An antibody Fv against a Lachnospiraceae thioesterase

We began with an antibody Fv whose light chain lay across the strands of a thioesterase from a Lachnospiraceae bacterium, while its heavy chain reached a neighboring loop. Every structure and binding effect described here was a computer's prediction rather than a measurement.

The target sequence: MRKFWQRKKYSMEEGIKGRAESIVTPDKTAISMKSGNLPVYATPAVVALMEQASYESVAPYLEDGEATVGVSMEVKHIAATHENRKVWAESTLTAVDGRRLLFEVIAYDEDKCIAKGSHERVVINIEKFMGK

The starting Fv, numbered sequentially along each chain: VH: EVQLQESGPSLVKPSQTLSLTCSVTGDSITNHYWSWIRKFPGNKLEYMGYIDDSGSTYYHPSLKSRISITRDTSKNQYYLQLNSVTTEDTATYYCARGAGYYWGQGTSVTVSS VL: DIVLTQSPATLSVTPGDSVSLSCRASQSLMTAIHWYQQKSHESPRLLIKYADELASGIPSRFSGSGSGTDFTLSINSVETEDFGMYFCQQNYEDPFTFGGGTKLEIK

Co-folded model of the target and the binder:
Amino acid sequence: MRKFWQRKKYSMEEGIKGRAESIVTPDKTAISMKSGNLPVYATPAVVALMEQASYESVAPYLEDGEATVGVSMEVKHIAATHENRKVWAESTLTAVDGRRLLFEVIAYDEDKCIAKGSHERVVINIEKFMGK
Amino acid sequence: EVQLQESGPSLVKPSQTLSLTCSVTGDSITNHYWSWIRKFPGNKLEYMGYIDDSGSTYYHPSLKSRISITRDTSKNQYYLQLNSVTTEDTATYYCARGAGYYWGQGTSVTVSS
Amino acid sequence: DIVLTQSPATLSVTPGDSVSLSCRASQSLMTAIHWYQQKSHESPRLLIKYADELASGIPSRFSGSGSGTDFTLSINSVETEDFGMYFCQQNYEDPFTFGGGTKLEIK
């Protein structure tokens, strides 16, 4: 009953949304990232953008000395995007189970949905996690 | 400033092929994807298919055996061909950029004997 | 196919009223939904993209909300030019589908 007073003035709840934006630069293509042989937006780069949307969305709700770390990413990359196109990812926090955070994630280019999936992060104490 | 304009016949006989042209100004059809959408009597909308920036196509599964979407990039035009039409294909046909960001004026097509 | 159910089918209102139109999806779309307006004898016009983003040139009395399966188009203080048909559309996965529409009409 007394755990609430130890938290910051707000709590992490389902429905928190994140967004991250990018442009498909040459360094983010599959050929450049060695994830394929075509000059299109790399699946690992899509994953990174989705992760960015997710972790940034919950950062304001963390206690001092905390961070989140990615545990899993399940993604379907369903459409290609060419160089110099705008892309963005969106996340929604769909479950909070203790320190476990579950996100639904989606990515778009200017025309359509290009990827969708789910992502799990865990809240950690930075000092303990880094072995201090 | 993107403009799309449909053209083609307003009357087609059953079992024949419906052919429509979409003329695009203000953008290149090699950018984005370009769609055909139809509206039936009774205000039902159906997304028929599209041609993407690479020239690849997607078709609604119920139309897949009879539909073809093609393009001519030198004319900045793309086309709908719908084979073996029936009276159930009577509709207003629209061309559109993307999901429906810009729409043509629409062309009414009646399939009748 | 993803089914979009719009309600009500018809909404009768007086100019100046504020209204909400519902679109419910058969599965999560996250934010991959658009709203269109079609007036008599006109082509559809994009109002809202990606659930809540107002399209260019659309008056601020229009707004969108929702994510997942339940989405709302709101019109704050309906004007006489707002009467017509309203459709939601998903572009989460092929084949892209439309809702059955809501007719907004004068009371």

Light-chain M30, A32, Y50 and Y92 covered the surface around target W88, I106 and Y108. Light-chain S28 hydrogen-bonded to target E104, and T31 to target E90 and Y108, while light-chain E93 paired with target K116. Heavy-chain H32 and Y33 held target D111, and heavy-chain D53 paired with target R85. Each mutant was compared with the best design so far, the incumbent.

Mutant 1. We start with light-chain M to Y at position 30 and Y to Q at 92. Set against the incumbent, its predicted binding was far inferior, and it could not be placed reliably. M30 had rested on target S91, E104, V105 and I106, and Y92 on target I106 and K116. A rigid ring at one position and a polar amide at the other may have spoiled their shared cover of I106.

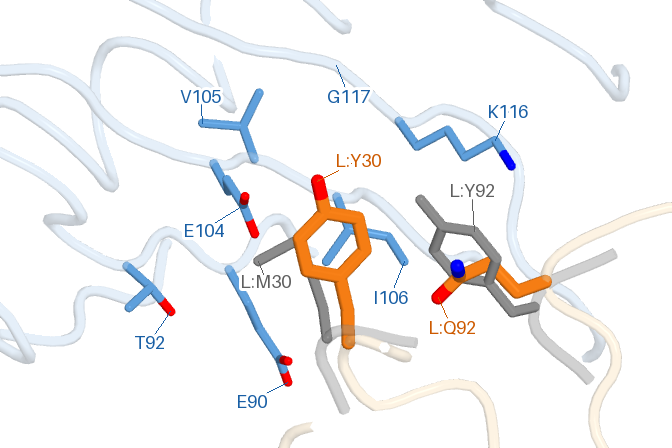
Light-chain M30Y and Y92Q near target E104, I106 and K116, with old side chains gray, new ones orange and target residues blue. These views use one predicted model apiece and draw its polar contacts as dashes; a bond that most other predictions lack is treated as absent in the text.

Mutant 2. Under heavy-chain Y to E at position 50 and D to Q at 53, with light-chain T to L at 31, predicted affinity fell steeply. No dependable pose emerged. Heavy-chain Y50 had made no lasting contact, but D53 had supplied the charge opposite target R85, and leucine lacks the hydroxyl that T31 could offer target E90 and Y108. Either loss could have mattered.

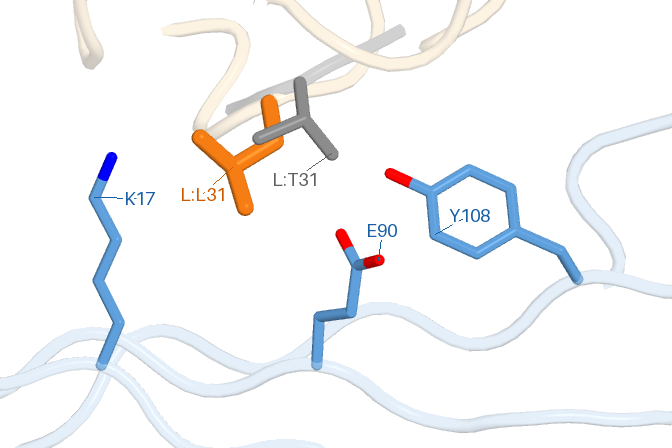
Light-chain T31L beside target K17, E90 and Y108.

Mutant 3. With heavy-chain G to Q at position 98 and light-chain E to D at 93, the Fv was predicted to bind better, and both mutations were carried forward. Glycine had made no steady contact, whereas glutamine hydrogen-bonded to target D111 and the backbone of E110. The shorter acid at 93 kept the salt bridge to target K116. The new bonds were the more visible explanation, though the mutations were never separated.

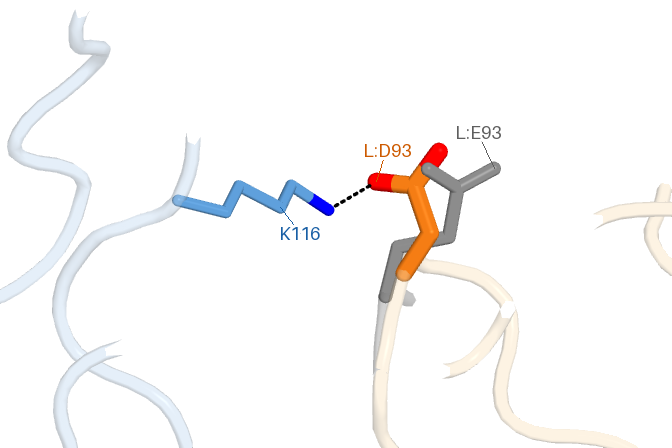
Light-chain E93D beside target K116.

Mutant 4. Next came heavy-chain Y to K at position 33 and light-chain M to N at 30. Its computed binding was far below the incumbent's, with no trustworthy placement. Y33 had leaned on target D111 and K112, so lysine there might have met like charge as well as an acid. Asparagine offered little of methionine's nonpolar reach toward target I106.

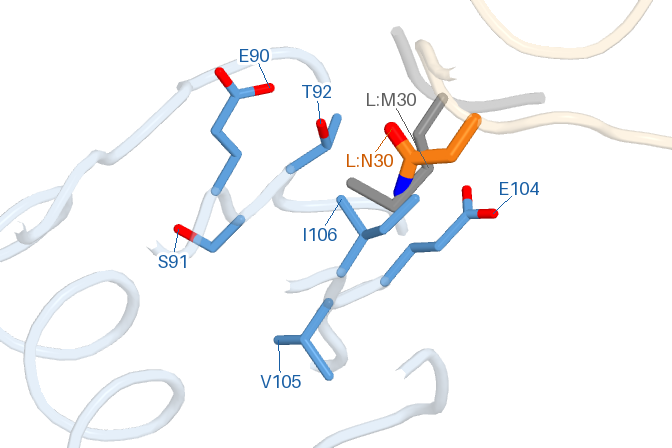
Light-chain M30N near target S91, E104, V105 and I106.

Mutant 5. Under light-chain M to Y at position 30, A to D at 32 and Y to M at 92, expected affinity dropped sharply, and the pose was unresolved. A32 had sat against target Y108, hydrogen-bonding to it through the backbone. A charged group may have been costly there, but the residues covering target I106 had changed too.

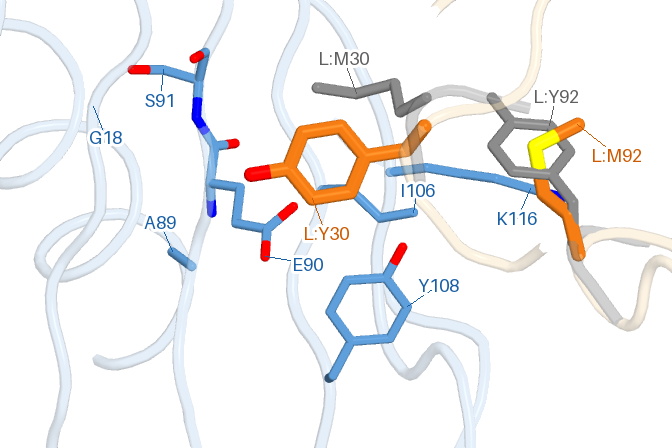
Light-chain M30Y and Y92M laid onto the earlier design's pose, near target I106, Y108 and K116.

Mutant 6. The Fv with light-chain A to M at position 32 and Y to R at 92 was predicted to bind much worse. It found no convincing pose. Methionine may have crowded the spot where alanine met target Y108, while arginine put a positive charge where tyrosine had lain along target K116.

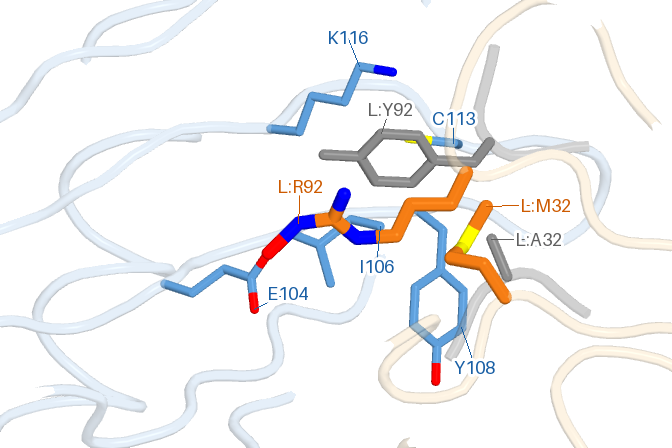
Light-chain Y92R and A32M near target I106, Y108 and K116.

Mutant 7. We then had light-chain M to E at position 30 and A to G at 32. Beside the incumbent, its modelled binding was far weaker and its position uncertain. Glutamate would have brought negative charge near target E104, and glycine removed the methyl group that had touched target Y108. Repulsion and lost packing were both plausible.

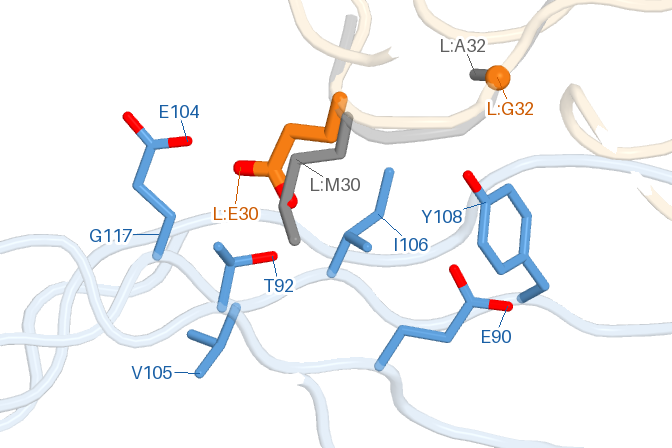
Light-chain M30E and A32G near target E90, E104, I106 and Y108.

Mutant 8. Under light-chain S to K at position 28 and Y to L at 50, predicted affinity went down a long way, leaving no reliable complex. S28 had hydrogen-bonded to target E104, and Y50 had lain against target W88 and Y108. Lysine might in principle have paired with that acid, but leucine was probably a poor substitute for a ring among aromatic neighbors.

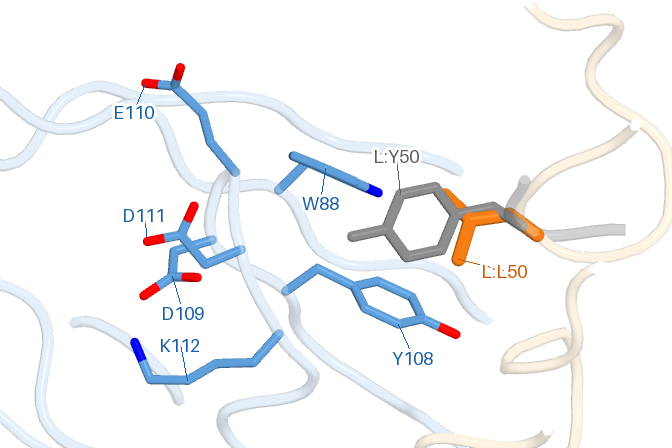
Light-chain Y50L beside target W88 and Y108.

Mutant 9. With heavy-chain Y to T at position 101 and light-chain N to F at 91, the Fv was expected to bind better, and it became the incumbent. Y101 had only grazed target E110 and D111, and threonine made no steady contact. N91 had brushed target D111, K112 and C113, whereas phenylalanine settled against target Y108. That aromatic contact was the likelier source of the gain.

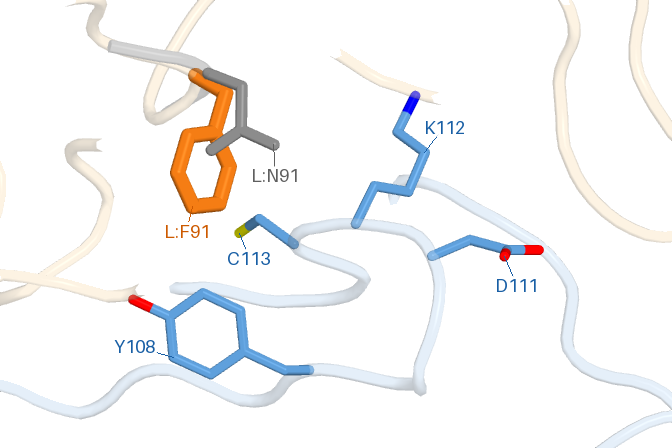
Light-chain N91F near target Y108 and C113.

Mutant 10. Here we had heavy-chain Y to V at position 33 and light-chain F to L at 91. Against the new incumbent, its predicted binding was inferior. Valine touched target D111 and bonded to it through its own backbone, but lost K112. Leucine left target Y108 and only skimmed C113. Heavy-chain D53 gained a salt bridge to target R85 and S54 reached target H82, which apparently did not make up for the missing rings.

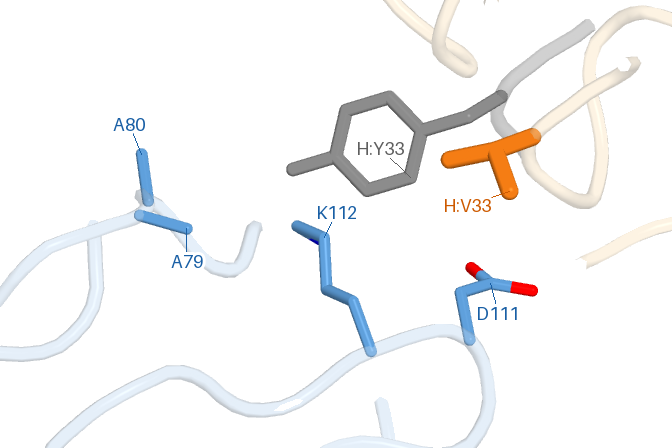
Heavy-chain Y33V near target A79, D111 and K112.

Mutant 11. Under heavy-chain Y to N at position 33 and light-chain M to S at 30, computed affinity fell a great deal. Asparagine held target D111 but not K112, and serine kept only target I106 from methionine's broad footprint. Heavy-chain Q98 lost its bond to target D111, and light-chain S67 its bond to target K17, although heavy-chain H32 and D53 gained contacts with target E110 and R85. The smaller side chains seemed to cover too little.

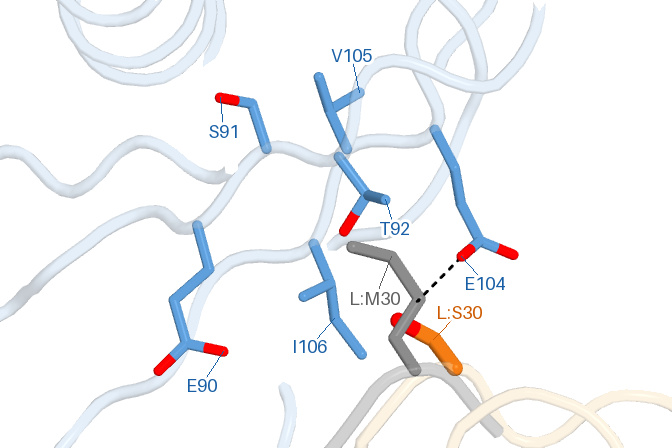
Light-chain M30S near target S91, E104, V105 and I106.

Mutant 12. The Fv with light-chain L to I at position 29 and F to E at 91 was predicted to bind worse. Position 29 lost a faint contact with target I106. Glutamate hydrogen-bonded to the backbone of target C113 but abandoned Y108. Light-chain Y50 gained bonds to the backbone of target D111 and K112, while heavy-chain Q98 lost its hold on that loop. Again, a ring at 91 looked preferable.

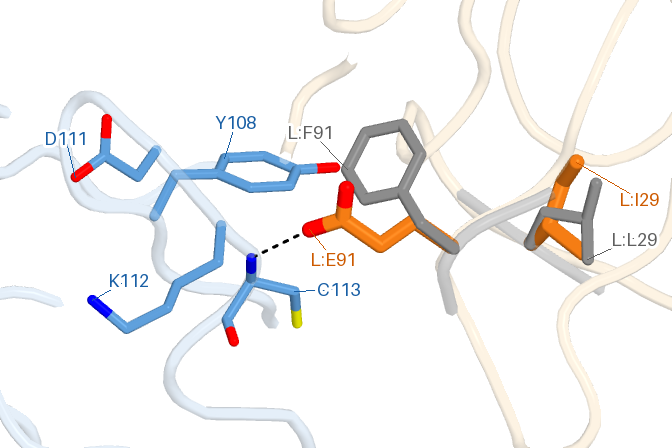
Light-chain F91E and L29I, shown with target Y108 and C113.

Mutant 13. Next were heavy-chain Y to F at position 33 and light-chain Y to N at 92. Compared with the incumbent, its modelled binding was weaker. Phenylalanine kept target D111 but lost K112. Asparagine retained the backbone bond to target K116 and added a side-chain bond, yet no longer covered target I106. Extra hydrogen bonding evidently failed to offset the lost packing.

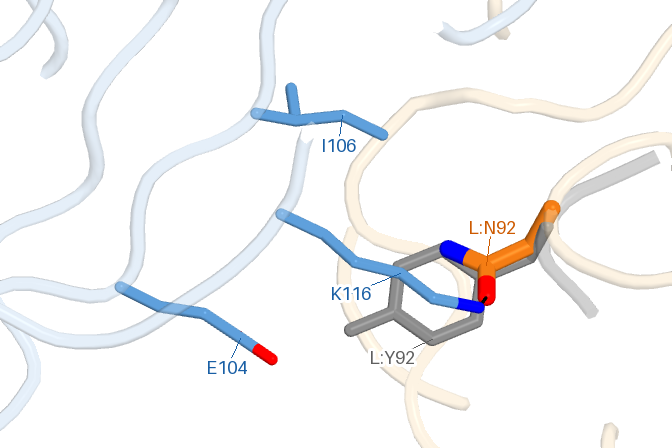
Light-chain Y92N near target E104, I106 and K116.

Mutant 14. Under heavy-chain N to R at position 31 and A to G at 99, with light-chain D to F at 94, predicted affinity rose, and all were kept. G99 made a backbone-to-backbone bond with target D111, where alanine had made no steady contact, perhaps because glycine bends more freely. Heavy-chain Y33 reached target A79, and light-chain Y50 bonded to the backbone of target D109 and E110. Meanwhile, heavy-chain Q98 lost its bonds to that loop, and H32 its packing against target D111. The contacts explained no benefit from the other mutations: R31 put like charge near target R85, which asparagine had only grazed, and position 94 had no steady partner before or after.

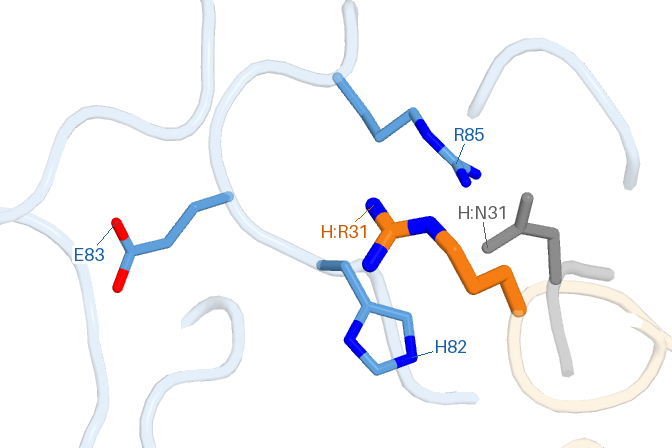
Heavy-chain N31R near target H82, E83 and R85, with the old binder laid onto the new pose.

Mutant 15. With heavy-chain G to L at position 99 and light-chain T to F at 31, the Fv was expected to bind far worse, and no credible pose was found. Leucine may have disturbed glycine's backbone approach to target D111. Phenylalanine, like leucine earlier at light-chain 31, had no hydroxyl for target E90 and Y108.

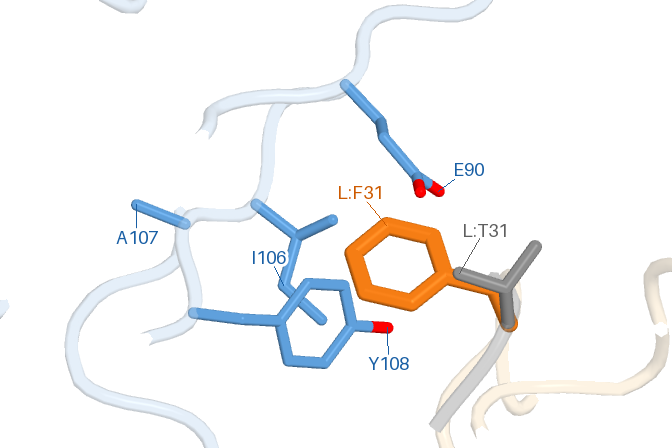
Light-chain T31F laid onto the earlier design's pose, near target E90 and Y108.

Mutant 16. This one carried light-chain M to H at position 30 and Y to K at 50. Set against the incumbent, its predicted binding was far inferior. Histidine touched target E104 and I106 but missed S91 and V105. Lysine still lay against target W88 and Y108, without tyrosine's bonds to the backbone of D109 and E110, and light-chain A32 lost its packing on target Y108. The fit seemed to have loosened across the strands.

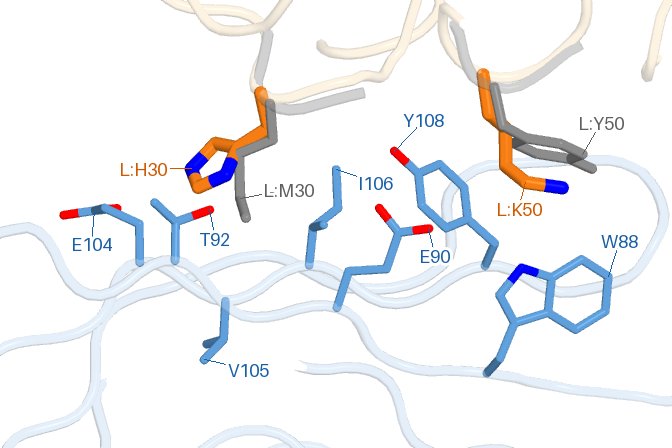
Light-chain M30H and Y50K near target W88, E104, I106 and Y108.

The best design overall was mutant 14, which included the mutations of mutants 3 and 9. It was predicted to bind far better than the starting Fv, with a confidently modelled interface.

Its sequence: VH: EVQLQESGPSLVKPSQTLSLTCSVTGDSITRHYWSWIRKFPGNKLEYMGYIDDSGSTYYHPSLKSRISITRDTSKNQYYLQLNSVTTEDTATYYCARQGGTYWGQGTSVTVSS VL: DIVLTQSPATLSVTPGDSVSLSCRASQSLMTAIHWYQQKSHESPRLLIKYADELASGIPSRFSGSGSGTDFTLSINSVETEDFGMYFCQQFYDFPFTFGGGTKLEIK

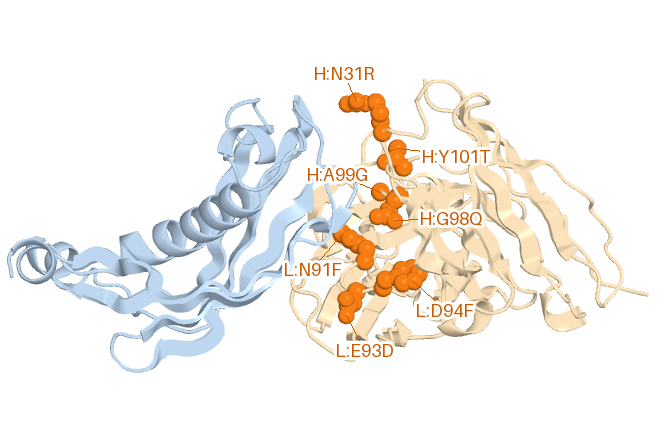
The whole final complex, with the target pale blue, the binder pale orange and side chains that differ from the start as orange spheres.

So what did this target want? Mutations always came in groups, so each preference is an inference. The predictions favored broad cover of the strands around target I106 and Y108 by the light chain: flexible, nonpolar methionine at 30, small alanine at 32, and aromatic rings at 50, 91 and 92. They also favored a hydroxyl at light-chain 31 for target E90 and Y108, and every incumbent kept an acid at light-chain 93 for target K116. On the heavy chain, they favored tyrosine at 33 against target K112, and glycine at 99 for a backbone bond to target D111, which H32 also held.

The predictions argued against replacing light-chain M30, whose every substitution came in a far worse mutant, against putting nonpolar bulk at light-chain 31, and against trading the interface rings for smaller or charged side chains, even when new hydrogen bonds appeared.